A glutamate sits right beside a lysine on a loop of RepL, a replication/maintenance protein from Clostridium, putting opposite charges side by side at the site studied here. Nearby strands present isoleucines and a leucine. The binder is a helical miniprotein of 69 residues.

Target sequence: MENLECMISDEALVEHIIQSINLKGNQKIKVLKFLIENRNKENLIIMTQKEISQKCNVGSQTVARTVKTLQNAKFLIRIINGTYEIKLA

Starting binder: MSEAEKMMEIKLKYGEKLMALKGSLDSEEGRKELARILDEAYEEFMKVDPNAEEMVREWVREVLRLLSQ

Folding the sequences together gives this model.
Amino acid sequence: MENLECMISDEALVEHIIQSINLKGNQKIKVLKFLIENRNKENLIIMTQKEISQKCNVGSQTVARTVKTLQNAKFLIRIINGTYEIKLA
Amino acid sequence: MSEAEKMMEIKLKYGEKLMALKGSLDSEEGRKELARILDEAYEEFMKVDPNAEEMVREWVREVLRLLSQ
Repeated sequence: MENLECMISDEALVEHIIQSINLKGNQKIKVLKFLIENRNKENLIIMTQKEISQKCNVGSQTVARTVKTLQNAKFLIRIINGTYEIKLA
Repeated sequence: MSEAEKMMEIKLKYGEKLMALKGSLDSEEGRKELARILDEAYEEFMKVDPNAEEMVREWVREVLRLLSQ
């Protein structure tokens, strides 16, 4: 029996966000995929932008732009330095 | 012990551990410890009430806001 809460894959979440904000650029999409795939169970990313850049091998300027874009669209909230919450509603 | 009492015990235990990190979160080491404690607390909450995910997320947000002050 399918449970609606158990059916949302990381790939589906990434595609939803891409379509919602018309996100373009292979490197920006790489950052988004990294964030979704590496969130913890509370939907938190406990990394600075420097750490994100290093771990996903994307330039820091592109990471900053992607984070800013996601924050403006309310998909990402910076709670404290080095901790972001992904909002999926 | 009731579920409500168990949940409060977890909040107190992990709230104290998390608040001890105040002033430490500018370092990678402090952020790793934050991540470890949050993961452990989440597992403890889920053992008591697997349906409490949203309440746990709200509690986590409140603790993190206190850490940022």

The loop pair is the target's K41 and E42. Every structure and outcome below is a computational prediction, judged at the binding interface, and none is measured. Each step is compared with the parent sequence, meaning the best design so far.

## Step 1: E28L/R31I

Q: In the binder's second helix, E28 lies near the like-charged target E51, while R31 forms a salt bridge with E51 and rests on target I46 and G82. Is E28L/R31I a gain, a loss or neutral for binding?

A: A predicted loss, with no reliable placement on the target. Losing the salt bridge may outweigh relief from repulsion, though the two mutations cannot be separated.

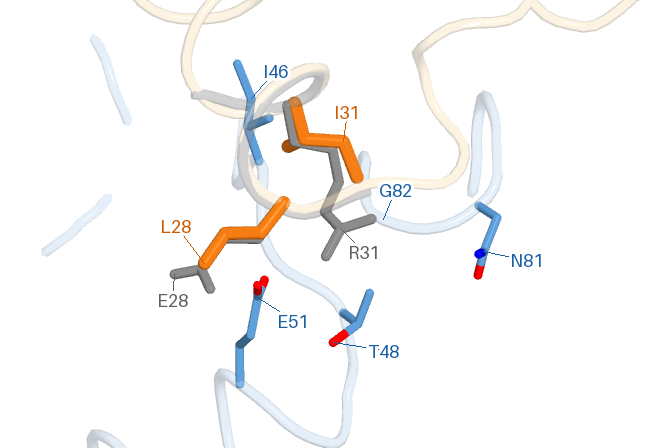
E28L/R31I is overlaid on the parent's pose near target I46, E51 and G82, with old side chains gray, new ones orange and target residues blue. Throughout, dashed lines are the polar contacts of just the one model drawn; a bond that most other predictions lack is treated as absent in the text.

## Step 2: Y42M

Q: Binder Y42, also in the second helix, lies against target K41 and E42. I'm worried Y42M might wreck binding. Should I be?

A: Yes, binding is predicted to worsen, and the docking becomes uncertain. A slim, uncharged methionine probably covers this polar loop less well than the broad tyrosine ring.

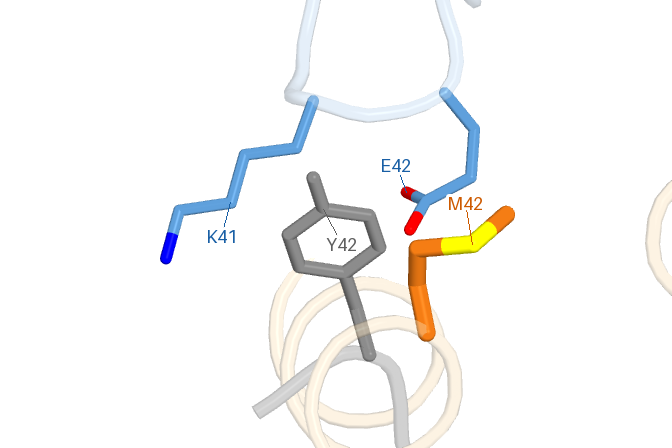
Y42M is shown beside target K41 and E42.

## Step 3: L34M/Y42K/E43Y/R57Y

Q: Binder L34 touches target I46, Y42 covers the target loop, and E43 grazes its K41. From the third helix, R57 hydrogen-bonds to the K41 backbone. How does L34M/Y42K/E43Y/R57Y alter recognition?

A: Predicted recognition worsens, and no dependable binding mode emerges. Tyrosine may be unable to reproduce the arginine's backbone bond, but any of the four mutations could contribute.

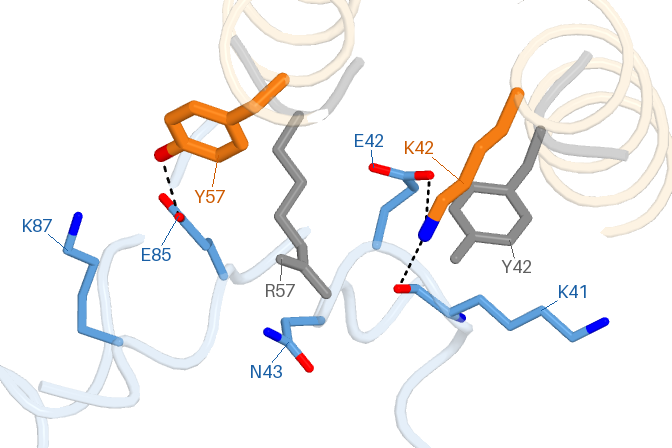
R57Y and Y42K are shown with target K41, E42 and N43.

## Step 4: R31H/L38N/R57E/V60R

Q: Binder R31 pairs with target E51, and R57 bonds to the target loop. Binder L38 and V60 brush target E42 and L44, with L38 also near I46. Would dropping R31H/L38N/R57E/V60R from the panel mean missing a better binder?

A: No, drop it; predicted binding declines and the placement is unresolved. Plausibly, histidine is too short and weakly charged for the salt bridge, while glutamate brings acid near the target's E42.

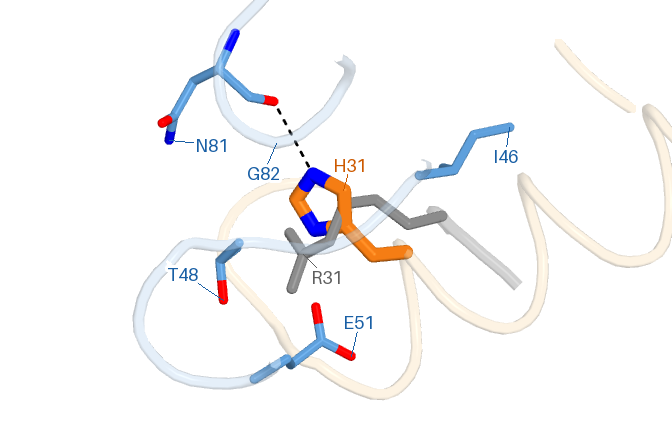
R31H is shown near target I46, E51 and G82.

## Step 5: L34F/Y42H/L64Y/S68Y

Q: Binder L34 meets target I46, and Y42 meets the target loop. Late in the third helix, L64 and S68 rest on target I79 and I80, respectively. Would L34F/Y42H/L64Y/S68Y compromise the binder's hold?

A: Yes, the predicted hold weakens, with no trustworthy fit. Three new rings may crowd the target's isoleucines, although the histidine could also be responsible.

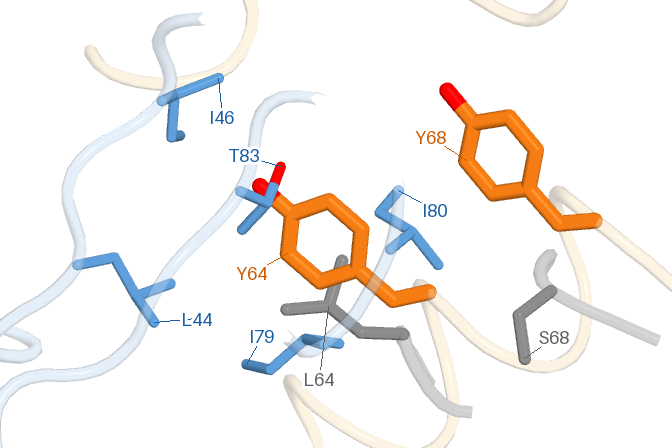
L64Y and S68Y are shown near target L44, I79 and I80.

## Step 6: A35Q/R61L

Q: Binder A35, in the second helix, only skims target I46. R61, in the third, forms a salt bridge with target E85 but sits near the positive K87. What does A35Q/R61L do to the interaction?

A: It tightens the modelled interaction, and both mutations enter the parent sequence. Q35 hydrogen-bonds to target N40 and lies against I46, while L61 contacts target I79 and E85. Elsewhere, binder L25 settles on target I80 and R57 on E42, although binder D39 approaches that same acid. Fuller packing and less repulsion from K87 may together repay the lost salt bridge.

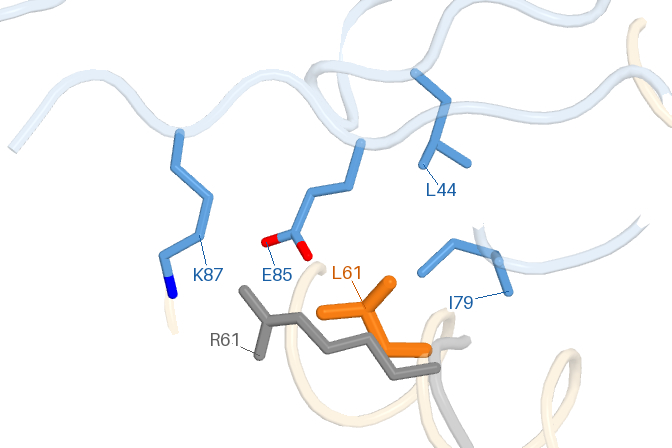
R61L is shown among target L44, I79, E85 and K87.

## Step 7: R57T/L64I

Q: Binder R57 now touches target E42 as well as bonding to the K41 backbone, and L64 nestles against target L44 and I79. Is R57T/L64I a gain, a loss or neutral?

A: A large predicted loss, leaving the binder's position in doubt. Threonine is probably too short to reach the loop, and isoleucine's branch near the backbone may fit the nonpolar patch poorly. Either could dominate.

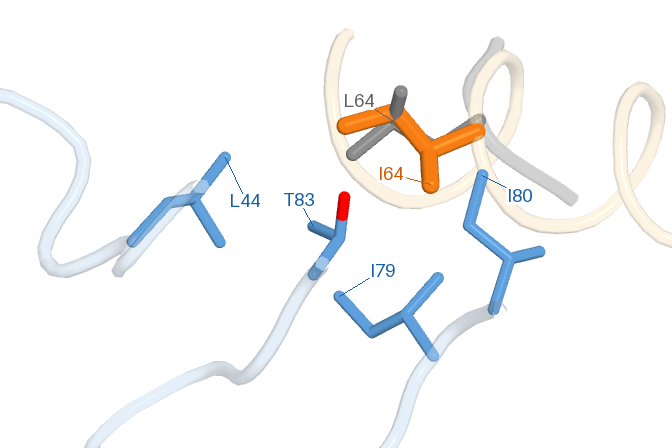
L64I is shown near target L44, I79 and I80.

## Step 8: S68A

Q: Binder S68, near the chain's end, touches target I80. Should I worry that S68A will wreck binding?

A: No, it is predicted to enhance binding, and it joins the parent sequence. A68 keeps the same contact. The likely benefit is chemical: a methyl group suits an isoleucine better than a hydroxyl does, and alanine also favors a helix.

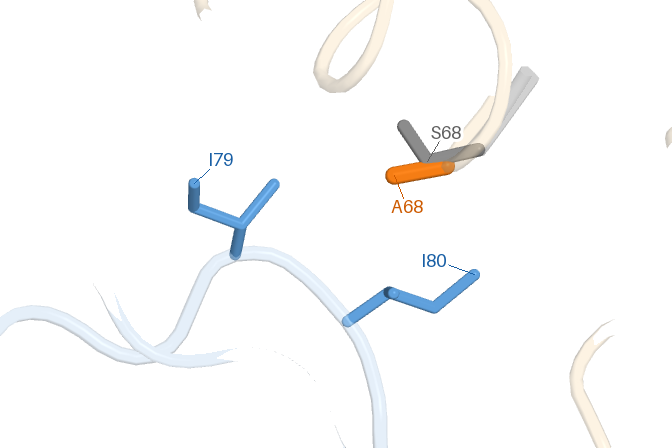
S68A is shown beside target I79 and I80.

## Step 9: L61M/R65E

Q: In this parent, binder L61 rests on target E85, and R65, a turn further along, is just within reach of target I79 and E85. How does L61M/R65E alter recognition?

A: Predicted recognition worsens sharply. M61 spreads across target L44, I79 and E85, while E65 makes no lasting contact. Wider packing is evidently no guarantee of improvement. Exchanging a positive charge for a negative one near E85 may be the cost, though neither mutation is tried alone.

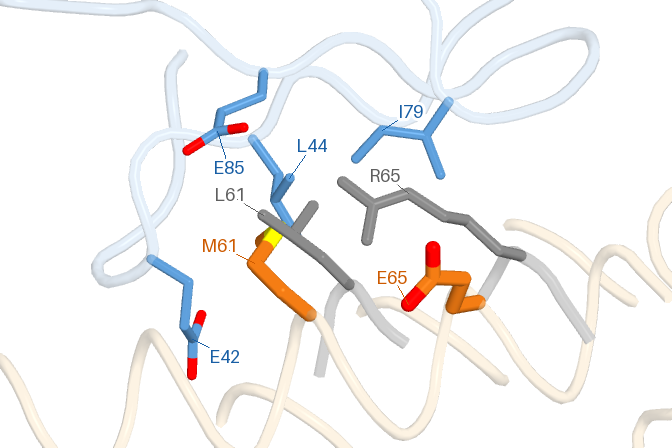
L61M/R65E is shown with target L44, I79 and E85.

## Step 10: L25M/G30A/L38I/Y42R

Q: Binder L25, in a loop, now grazes target N81, and G30 has no regular partner. L38 lightly meets target N40, E42, L44 and I46, while Y42 covers target K41 and E42. I'm tempted to drop L25M/G30A/L38I/Y42R. Would I miss a better binder?

A: Yes, keep it; predicted binding improves, and all four mutations carry forward. R42 forms a salt bridge with target E42 while still lying along K41, and I38 also presses on E42. M25 skims target N81 and T83, and A30 stays out of contact.

Elsewhere, binder R65 pairs with target E85, A68 reaches target I79, and the repulsion at binder D39 disappears. Better charge matching is a plausible reason, but this step cannot assign credit.

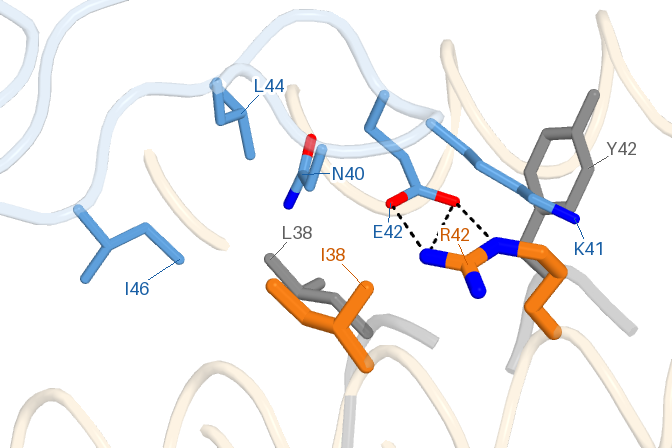
Y42R and L38I are shown with target N40, K41, E42, L44 and I46.

## Step 11: R42Q

Q: Binder R42 lies along target K41 and pairs with target E42. Would R42Q compromise the hold?

A: Yes, the predicted hold weakens greatly. Q42 still touches K41, but the salt bridge is gone. Since nothing else is mutated, this is good evidence that arginine matters here, probably through its charge and reach.

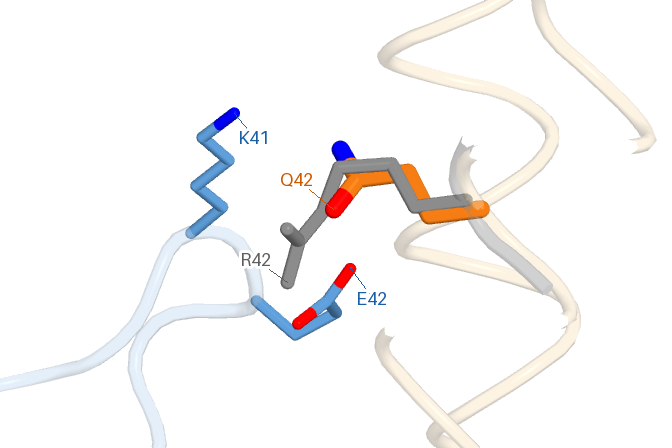
R42Q is shown beside target K41 and E42.

## Step 12: R42K/R57H/L64M

Q: Binder R42 and R57 both engage target K41 and E42, while L64 sits on target L44 and I79. What does R42K/R57H/L64M do to the interaction?

A: It loosens the modelled interaction severely, and no convincing arrangement remains. Lysine keeps the charge but lacks arginine's flat, hydrogen-bonding tip. Still, the shorter H57 or more flexible M64 could equally explain the result.

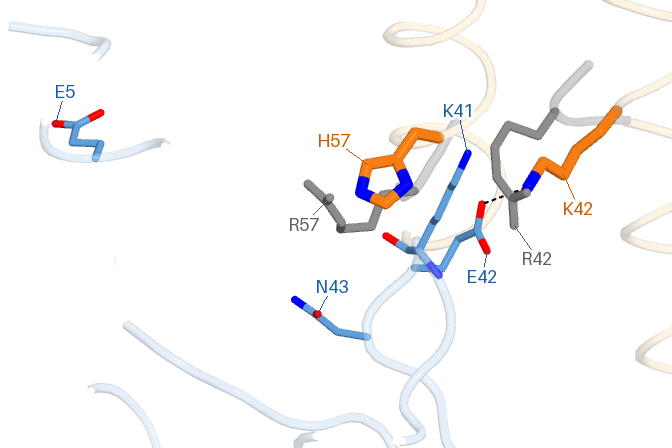
R57H and R42K are shown with target K41, E42 and N43.

## Step 13: E28K/L67I

Q: Binder E28 still sits near the acidic target E51, and L67, in the third helix, makes glancing contact with target I80. Is E28K/L67I a gain, a loss or neutral?

A: A predicted gain, and the pair passes into the parent sequence. K28 only brushes E51, and I67 remains marginal at I80. Removing repulsion is the likeliest explanation, with binder R31 retained this time, though a contribution from I67 cannot be excluded.

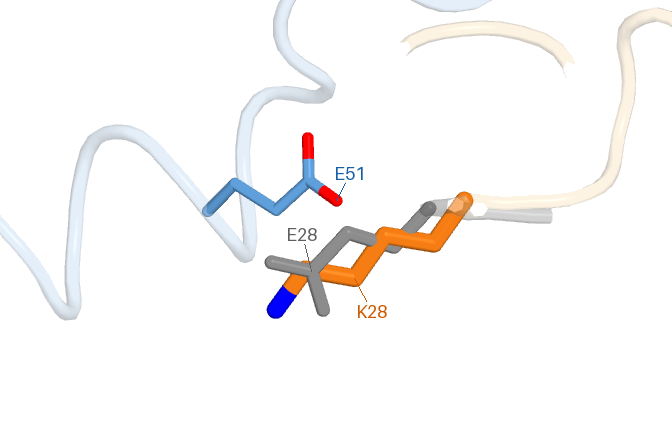
E28K is shown near target E51.

## Step 14: K28N/R31K/Q35W/I38V

Q: Binder K28 is near target E51, and R31 pairs with it while touching I46 and G82. Binder Q35 bonds to target N40 and meets I46, and I38 leans on target E42. Should I worry about K28N/R31K/Q35W/I38V?

A: Yes, binding is predicted to worsen greatly, and the complex cannot be placed with confidence. Tryptophan may be too bulky beside I46, while lysine and valine may leave gaps. Their separate effects are unknown.

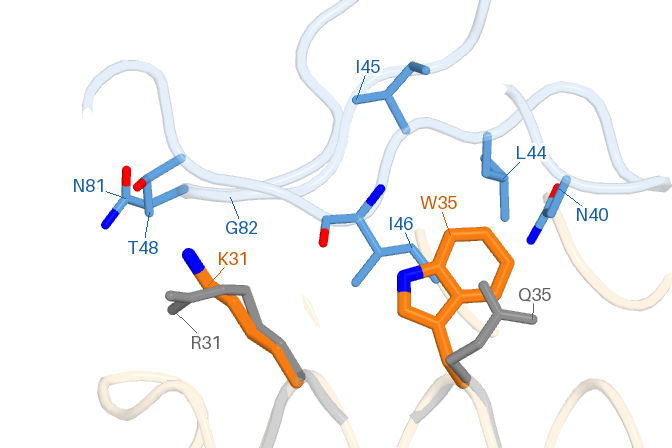
Q35W and R31K are overlaid on the parent's pose near target N40, I46 and G82.

## Step 15: M25A/L34F

Q: Binder M25 now rests on target I80, and L34 on target I46. How does M25A/L34F alter recognition?

A: Predicted recognition becomes much poorer. A25 merely grazes target N81, F34 keeps only a faint touch on I46, and binder A68 loses I80. Alanine seems too short and phenylalanine the wrong shape, so packing probably suffers at both isoleucines.

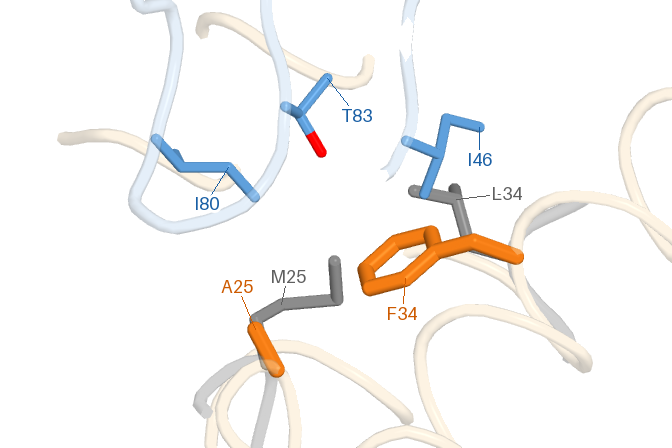
M25A/L34F is shown with target I46, I80 and T83.

## Step 16: E16A/L18M/E53A

Q: Binder E16 and L18, in the first helix, have no consistent target contact. E53, in the third, just reaches target K41. Would dropping E16A/L18M/E53A mean missing a better binder?

A: Yes, keep it; it is predicted to bind better and becomes the parent sequence. None of the new side chains holds a contact, and binder R65 loses its salt bridge with target E85. The contacts do not explain this improvement.

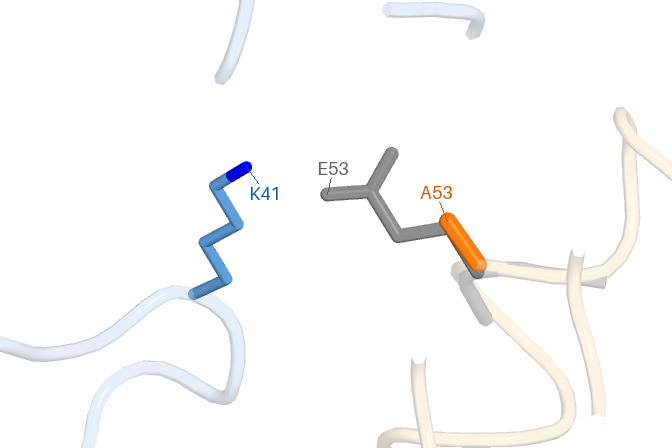
E53A is shown near target K41.

## The resulting design

The step 16 variant is the best overall, with a confidently modelled interface and far better predicted binding than the start.

Final binder: MSEAEKMMEIKLKYGAKMMALKGSMDSKEARKELQRIIDEAREEFMKVDPNAAEMVREWVLEVLRLIAQ

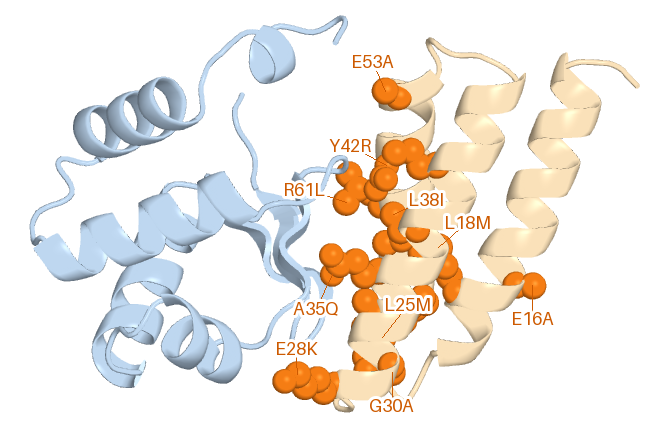
The final complex shows the target in pale blue and the binder in pale orange, with side chains that differ from the start as orange spheres.

## What this target wants

At the target's K41/E42 loop, the predictions favor arginine at binder position 42 for a salt bridge and at 57 for a backbone hydrogen bond, with I38 and V60 packed alongside. Near target E51, they favor binder R31 and lysine over glutamate at 28.

The target's nonpolar residues appear to prefer aliphatic partners: binder L34 on I46, L64 on L44 and I79, M25 on I80, and a small A68 on I79 and I80. Binder Q35 also rests on I46, L61 touches target E85, and D26 hydrogen-bonds to target N81.

The predictions disfavor methionine or glutamine at binder position 42. They also caution against replacing R31, R57 or L64, putting rings at 34, 35 or 68, shortening M25, and adding acid at 65, although those warnings all come from combined mutations.